Nanobody mutations at a helix and strand surface of a Chloroflexota cyclase

The nanobody covered a patch of a cyclase from Chloroflexota made of a helical stretch, a loop and the adjoining strand, where hydrophobic side chains lay among polar and acidic ones. All structures here were predicted, and every effect on binding was computed from them rather than measured.

Target sequence, possibly one domain of the protein: MNVKVIVSFEVEDWGHFKEKFDSFEPFRTEAGITANAHKQVGTANTVFIIGDAPSIEAFQAFSGSDAQAERMTSAGVKSAPNVVVLES

Starting nanobody: DVQLVESGGGLVQPGGSLRLSCAASGDISSFYSMGWYRQAPGKQRELVATIYSGGATLYADSVKGRFTISRDNAKNTVYLQMNSLRPEDTAVYYCNALILDDETGSINYWGQGTLVTVSS

Numbering runs sequentially along each chain, not by an antibody scheme. Every mutation was in the nanobody and was made on the template, meaning the best design so far.

Trial 1 combined L98I and D102F in CDR3, where L98 had rested on target V83 and D102 on target I56. Predicted binding was reduced, and the variant could not be placed reliably on the target. Either the branched isoleucine or the bulky ring may have fitted poorly.

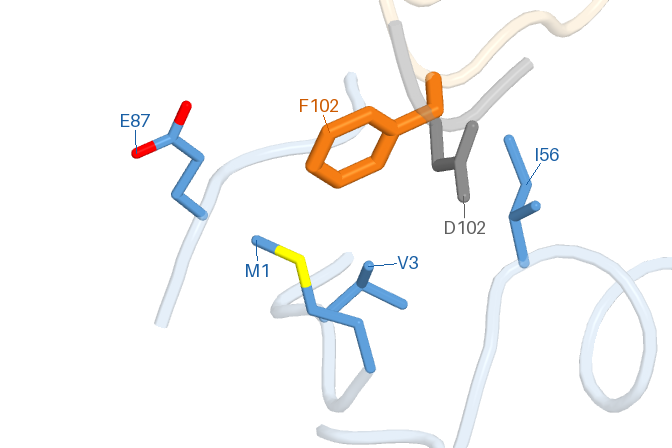
D102F near target M1, V3, I56 and E87, with the old side chain gray, the new one orange and target residues blue. Each close-up shows one of several predicted models, with close polar atoms joined by dashes; the description keeps to bonds found in a majority of the models.

Trial 2 tested L98F alone, again changing the leucine against target V83. This reduced predicted binding and left no dependable model of the complex. Phenylalanine is also hydrophobic, so the site probably selected for shape as well as greasiness.

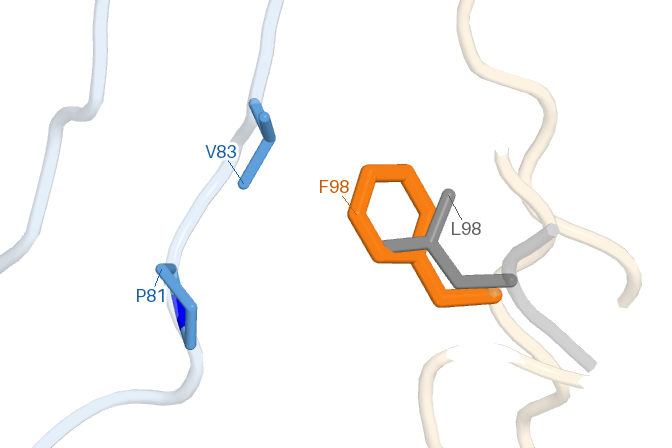
L98F with target P81 and V83.

Trial 3 paired S30R in CDR1 with G105L in CDR3. The backbone of S30 had hydrogen bonded to target Q60, while G105 only grazed target V85. Predicted binding was reduced, with the pose uncertain. Both mutations added bulk, but their effects could not be separated.

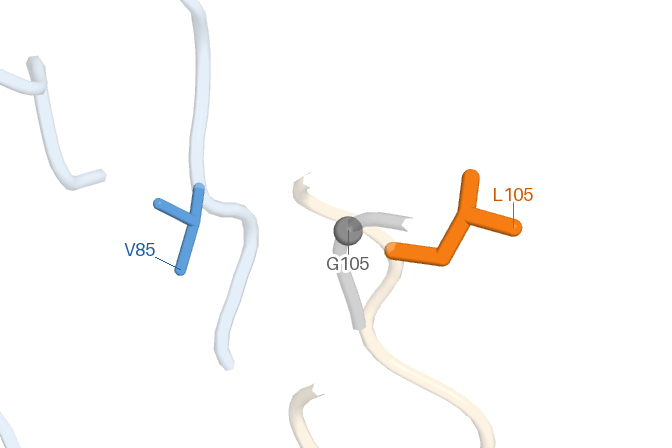
G105L beside target V85.

In trial 4, Y32H in CDR1 came with L58I in CDR2. Y32 had spread across target F59, Q60, S63, P81 and V83, and L58 lay on target S79. The pair reduced predicted binding and gave no trustworthy pose. A smaller ring might have covered less of that surface, though the isoleucine could also have been responsible.

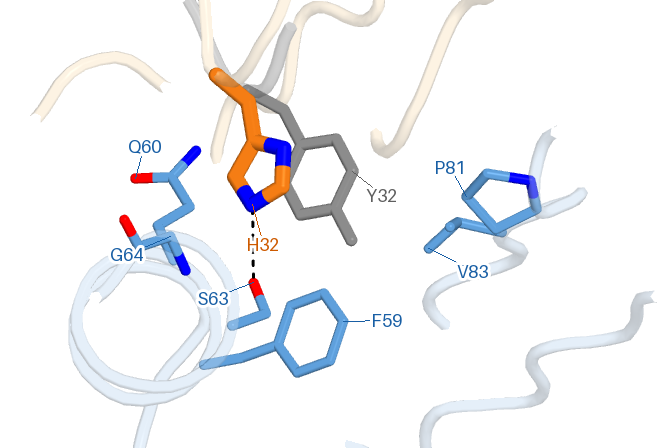
Y32H among target F59, Q60, S63, G64, P81 and V83.

Trial 5 made L58R, replacing the leucine on target S79. Predicted binding was reduced, and no convincing complex emerged. A long, charged side chain may have been a poor substitute for compact packing against this loop.

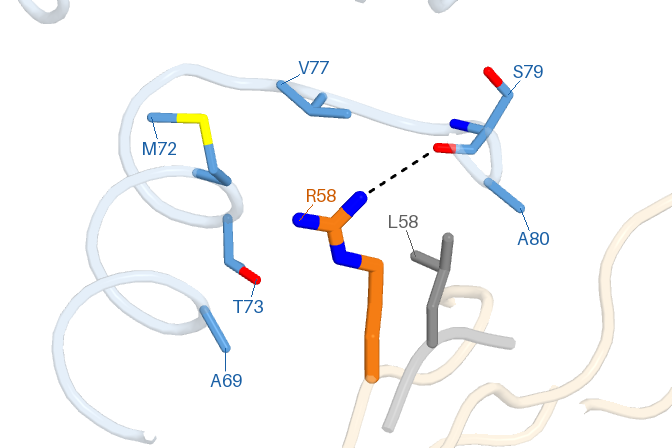
L58R with target A69, M72, T73, V77, S79 and A80.

Trial 6 introduced G54Q in CDR2 and L100I in CDR3. G54 had shared a backbone hydrogen bond with target G64, and L100 had packed against target F59 and V83. The result was reduced predicted binding and an unresolved pose. Such a close approach between backbones may leave little room for glutamine, although L100I was a possible cause too.

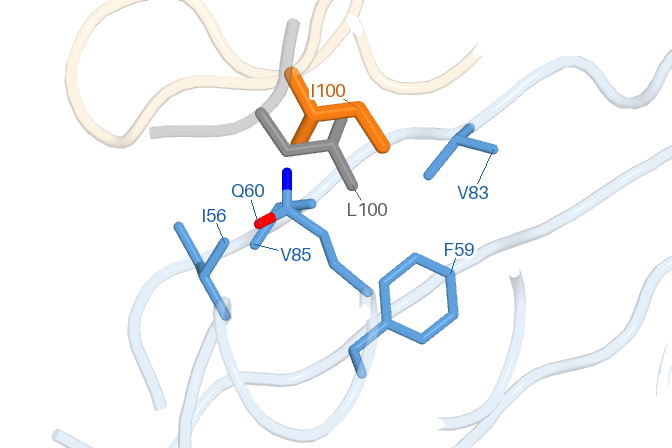
L100I with target I56, F59, Q60, V83 and V85.

Trial 7 was S106I, at a CDR3 serine that hydrogen bonded to the backbone of target V83. Predicted binding was reduced, with no reliable placement. Isoleucine has no hydroxyl to offer the strand's backbone, which may explain the loss.

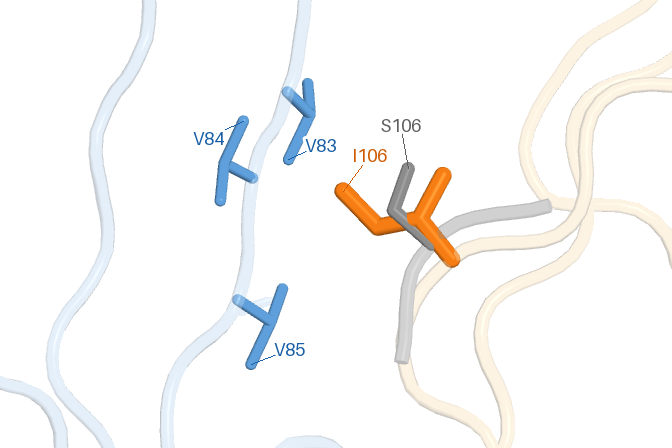
S106I beside target V83, V84 and V85.

Trial 8 applied L100F to the leucine bridging target F59 and V83. The mutation reduced predicted binding and left the binding mode in doubt. As with the isoleucine tried earlier, a differently shaped hydrophobe may not have fitted between helix and strand.

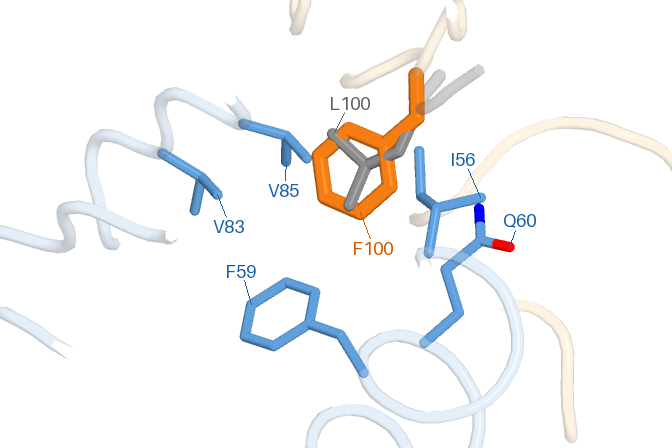
L100F with target I56, F59, Q60, V83 and V85.

Trial 9 made A56K in CDR2, where the alanine's backbone hydrogen bonded to target D66. Predicted binding was reduced, and the model settled on no credible pose. Lysine might have paired with the aspartate, but its size plausibly outweighed any attraction.

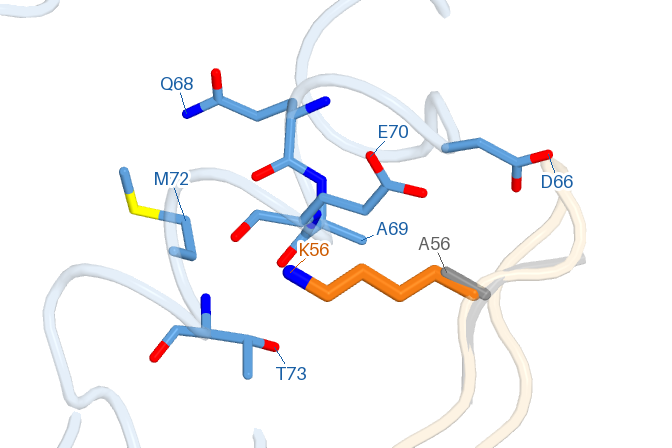
A56K laid onto the template's pose, with target D66, Q68, A69, E70, M72 and T73.

Trial 10 tried A56G at the same alanine, with its backbone bond to target D66. Predicted binding improved greatly, and this variant became the template. G56 lost that bond and only brushed target D66 and A69. Elsewhere, the nanobody's S106 gained packing on target V83 while its Y32 lost it. The contacts did not explain so large a gain. Given the lysine result, a minimal side chain or a freer backbone may have let CDR2 settle better.

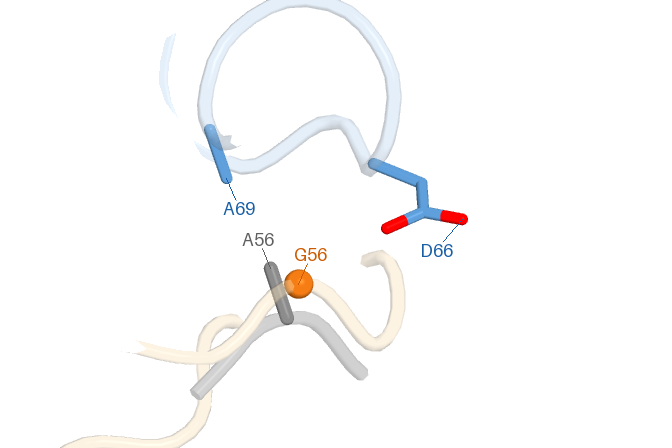
A56G beside target D66 and A69.

Trial 11 combined S53T in CDR2 with G105F in CDR3. S53 had lightly touched target Q60 and G64, and G105 had just reached target V85. Predicted binding was sharply reduced, without a dependable pose. As in trial 3, a large residue had replaced G105, suggesting that the loop preferred glycine, but neither trial isolated it.

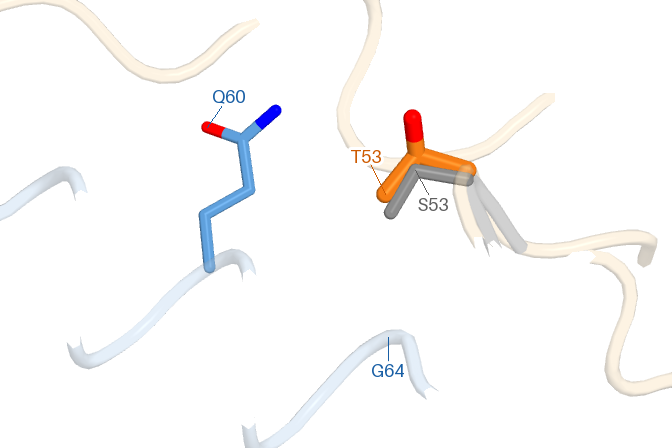
S53T with target Q60 and G64.

Trial 12 brought together Y32D and G54F. In this template Y32 packed on target F59, Q60 and S63 and hydrogen bonded to S63, while G54 kept its backbone bond to target G64. A large reduction in predicted binding followed, and the complex could not be modelled with confidence. Losing the ring at one site or adding one at the other could each have spoiled the fit.

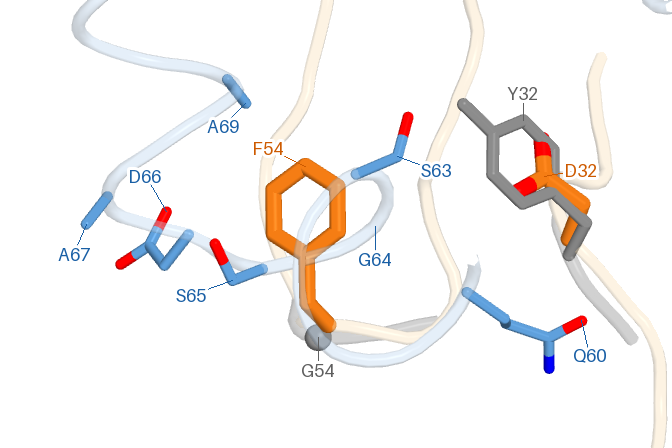
Y32D and G54F laid onto the template's pose, with target Q60, S63, G64, S65, D66, A67 and A69.

Trial 13 made Y32Q alone, changing the tyrosine that lay across target F59, Q60 and S63. Predicted binding was greatly reduced. Q32 still hydrogen bonded to target S63, but the packing was gone. The tyrosine's value therefore seemed to lie in its broad ring, a reading consistent with the histidine and aspartate variants.

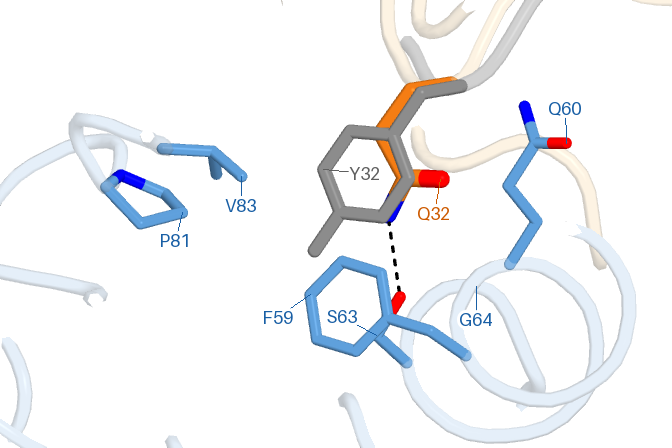
Y32Q among target F59, Q60, S63, G64, P81 and V83.

Trial 14 changed neighbors in CDR2 with Y52M and S53D. Y52 had packed on target G64 and P81, and S53 skimmed target Q60 and G64. Together they reduced predicted binding substantially. M52 held on to G64 but lost P81, and D53 hardly met G64. The nanobody's Y32 lost its packing on target Q60 and its bond to target S63, and S106 stopped packing on target V83. New contacts, from Y32 to target V83, T50 to target A80 and L100 to target Q60, did not compensate. Aromatic rings sit well on proline, so that loss may have mattered, as may adding an aspartate near an acidic surface.

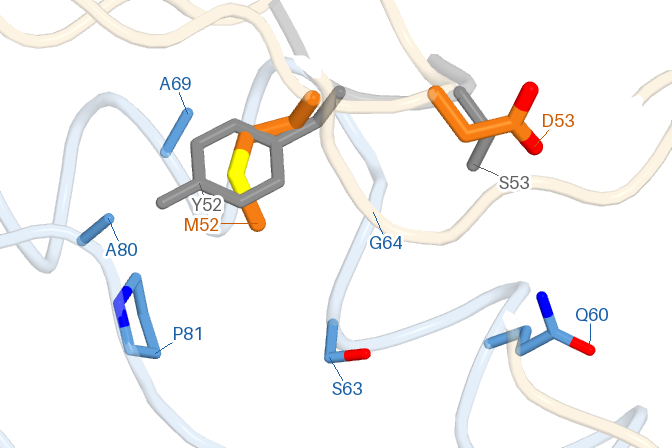
Y52M and S53D with target Q60, S63, G64, A69, A80 and P81.

Trial 15 paired S53Y with D101R in CDR3. S53 had only faint contact with target Q60 and G64, as did D101 with target I56. Predicted binding improved, and both mutations joined A56G in the template. Y53 lay along target Q60, A61 and G64, while R101 remained at the fringe of I56 and the nanobody's L100 stopped packing on it. The ring could have covered helix surface left open by the small alanine and glycine, and the charge reversal could have suited the acidic target. Neither could be given sole credit.

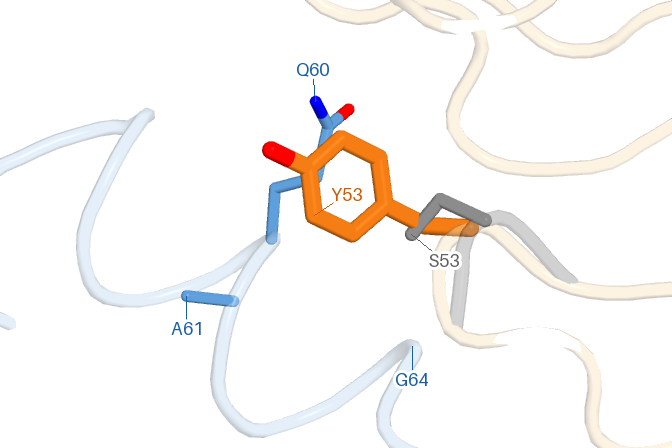
S53Y with target Q60, A61 and G64.

Trial 16 combined F31Y in CDR1 with L98A. F31 had grazed target Q60, and L98 packed on target V83. Predicted binding was heavily reduced. Neither new residue kept a steady contact, and the nanobody lost the S30 bond to target Q60 and the Y53 packing on target G64. In exchange, Y32 reached target V83, L100 reached target Q60, G56 bonded to the backbone of target G64, and D102 left target E57. Alanine was probably too short to cover V83, though F31Y may have contributed.

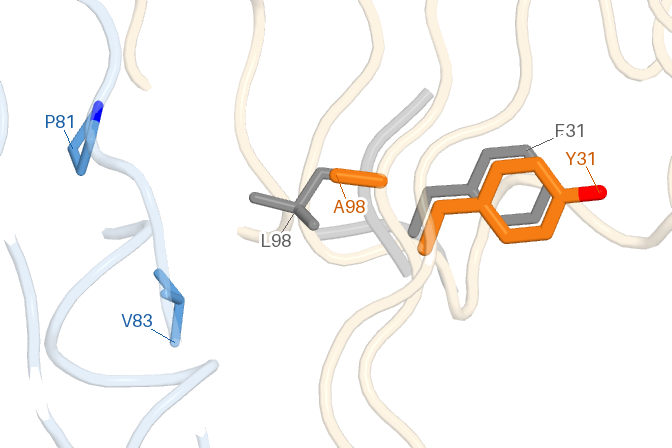
L98A and F31Y, with target P81 and V83.

Trial 17 made R101I, at the arginine that only just touched target I56. This greatly reduced predicted binding. I101 touched I56 just as lightly, and the nanobody's S106 lost its packing on target V83. Direct contacts explained little. The arginine may have helped through its charge, with target E57 close to the nanobody's D102, or by shaping CDR3.

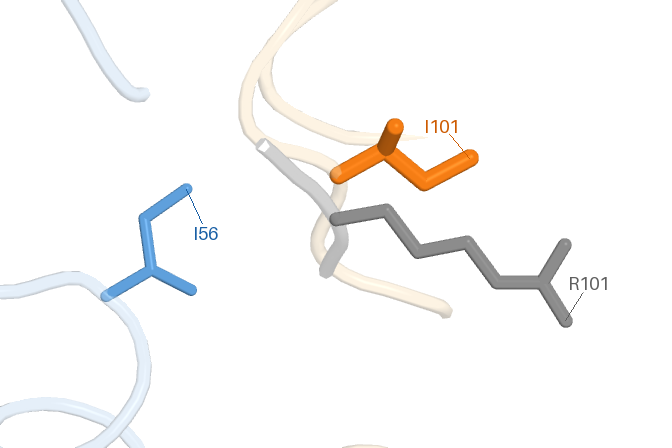
R101I beside target I56.

Trial 18 joined S30G with Y52N. S30 had supplied the backbone bond to target Q60, and Y52 covered target G64 and P81. Predicted binding was reduced by a wide margin, leaving no reliable pose. As with methionine, removing the ring at position 52 was a plausible cause, but glycine might also have loosened CDR1.

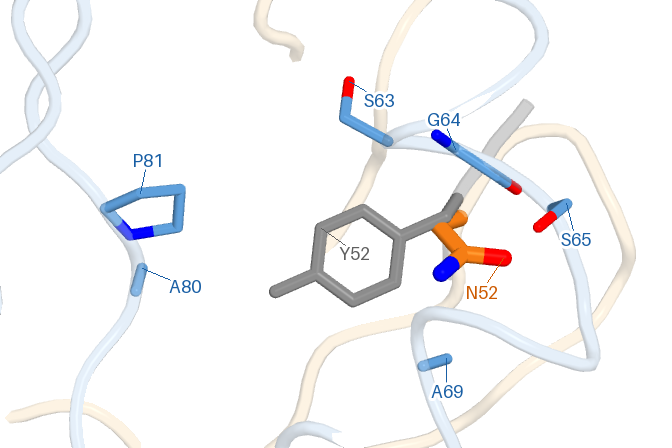
Y52N with target S63, G64, S65, A69, A80 and P81.

Trial 19 combined S30L and S106R. S30 had bonded through its backbone to target Q60, while S106 both packed on target V83 and bonded to its backbone. Predicted binding was much reduced. L30 packed on target I56 and E57, and the backbones of the nanobody's S29 and F31 took over bonding to Q60, but R106 made no lasting contact. The nanobody's Y32 traded its Q60 packing and S63 bond for packing on target V83, and D102 moved away from target E57. Losing the serine's hold on the strand was a likely contributor, in line with S106I.

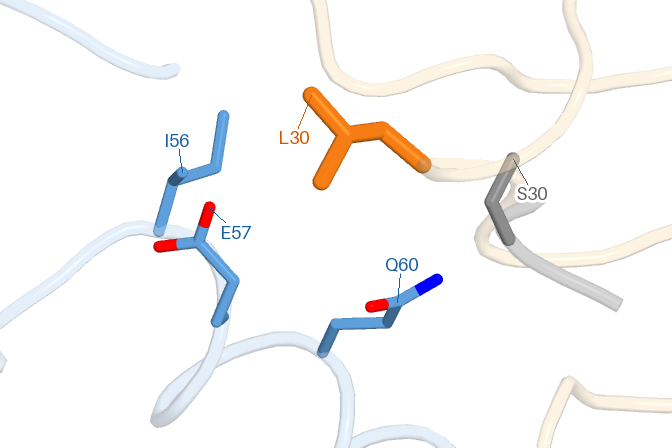
S30L with target I56, E57 and Q60, the template laid onto the variant's pose.

The best design overall came from trial 15 and carried S53Y, A56G and D101R. Its interface was modelled with confidence, and its predicted binding was greatly improved over the start.

Final nanobody: DVQLVESGGGLVQPGGSLRLSCAASGDISSFYSMGWYRQAPGKQRELVATIYYGGGTLYADSVKGRFTISRDNAKNTVYLQMNSLRPEDTAVYYCNALILRDETGSINYWGQGTLVTVSS

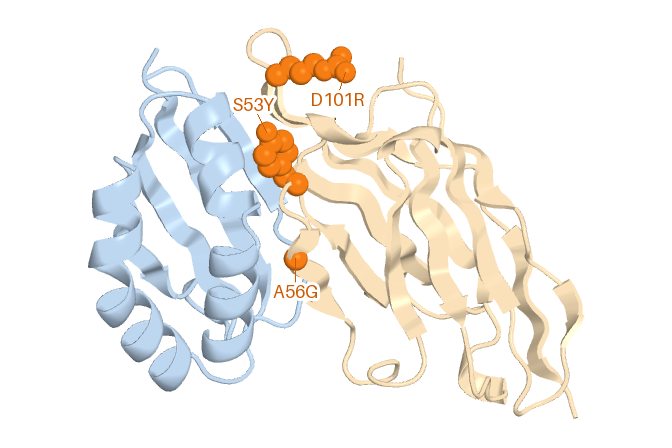
The whole final complex, with the target pale blue, the nanobody pale orange and side chains that differ from the start as orange spheres.

On this target, the predictions favored tyrosines against the helix and loop: nanobody Y32 on target Q60 and S63, Y52 on target G64 and P81, and Y53 on target Q60, A61 and G64. Of these, only Y32 was tested alone. They also favored leucines, with nanobody L98 on target V83, L100 on target F59 and L58 on target S79, alongside the untested framework L47 on target S79 and A80.

Small residues suited the places where the nanobody approached the target's backbone or helix most closely: glycine at 56, serine at 106 for its bond to target V83 and, on evidence from paired mutations only, G54, S30 and G105. Arginine was preferred to isoleucine at 101 despite little direct contact. The nanobody's D102 remained near the like charge of target E57, an unresolved feature. The predictions argued against enlarging the small residues, swapping the leucines for aromatic or charged side chains, and giving up the ring of Y32 even when its hydrogen bond was kept.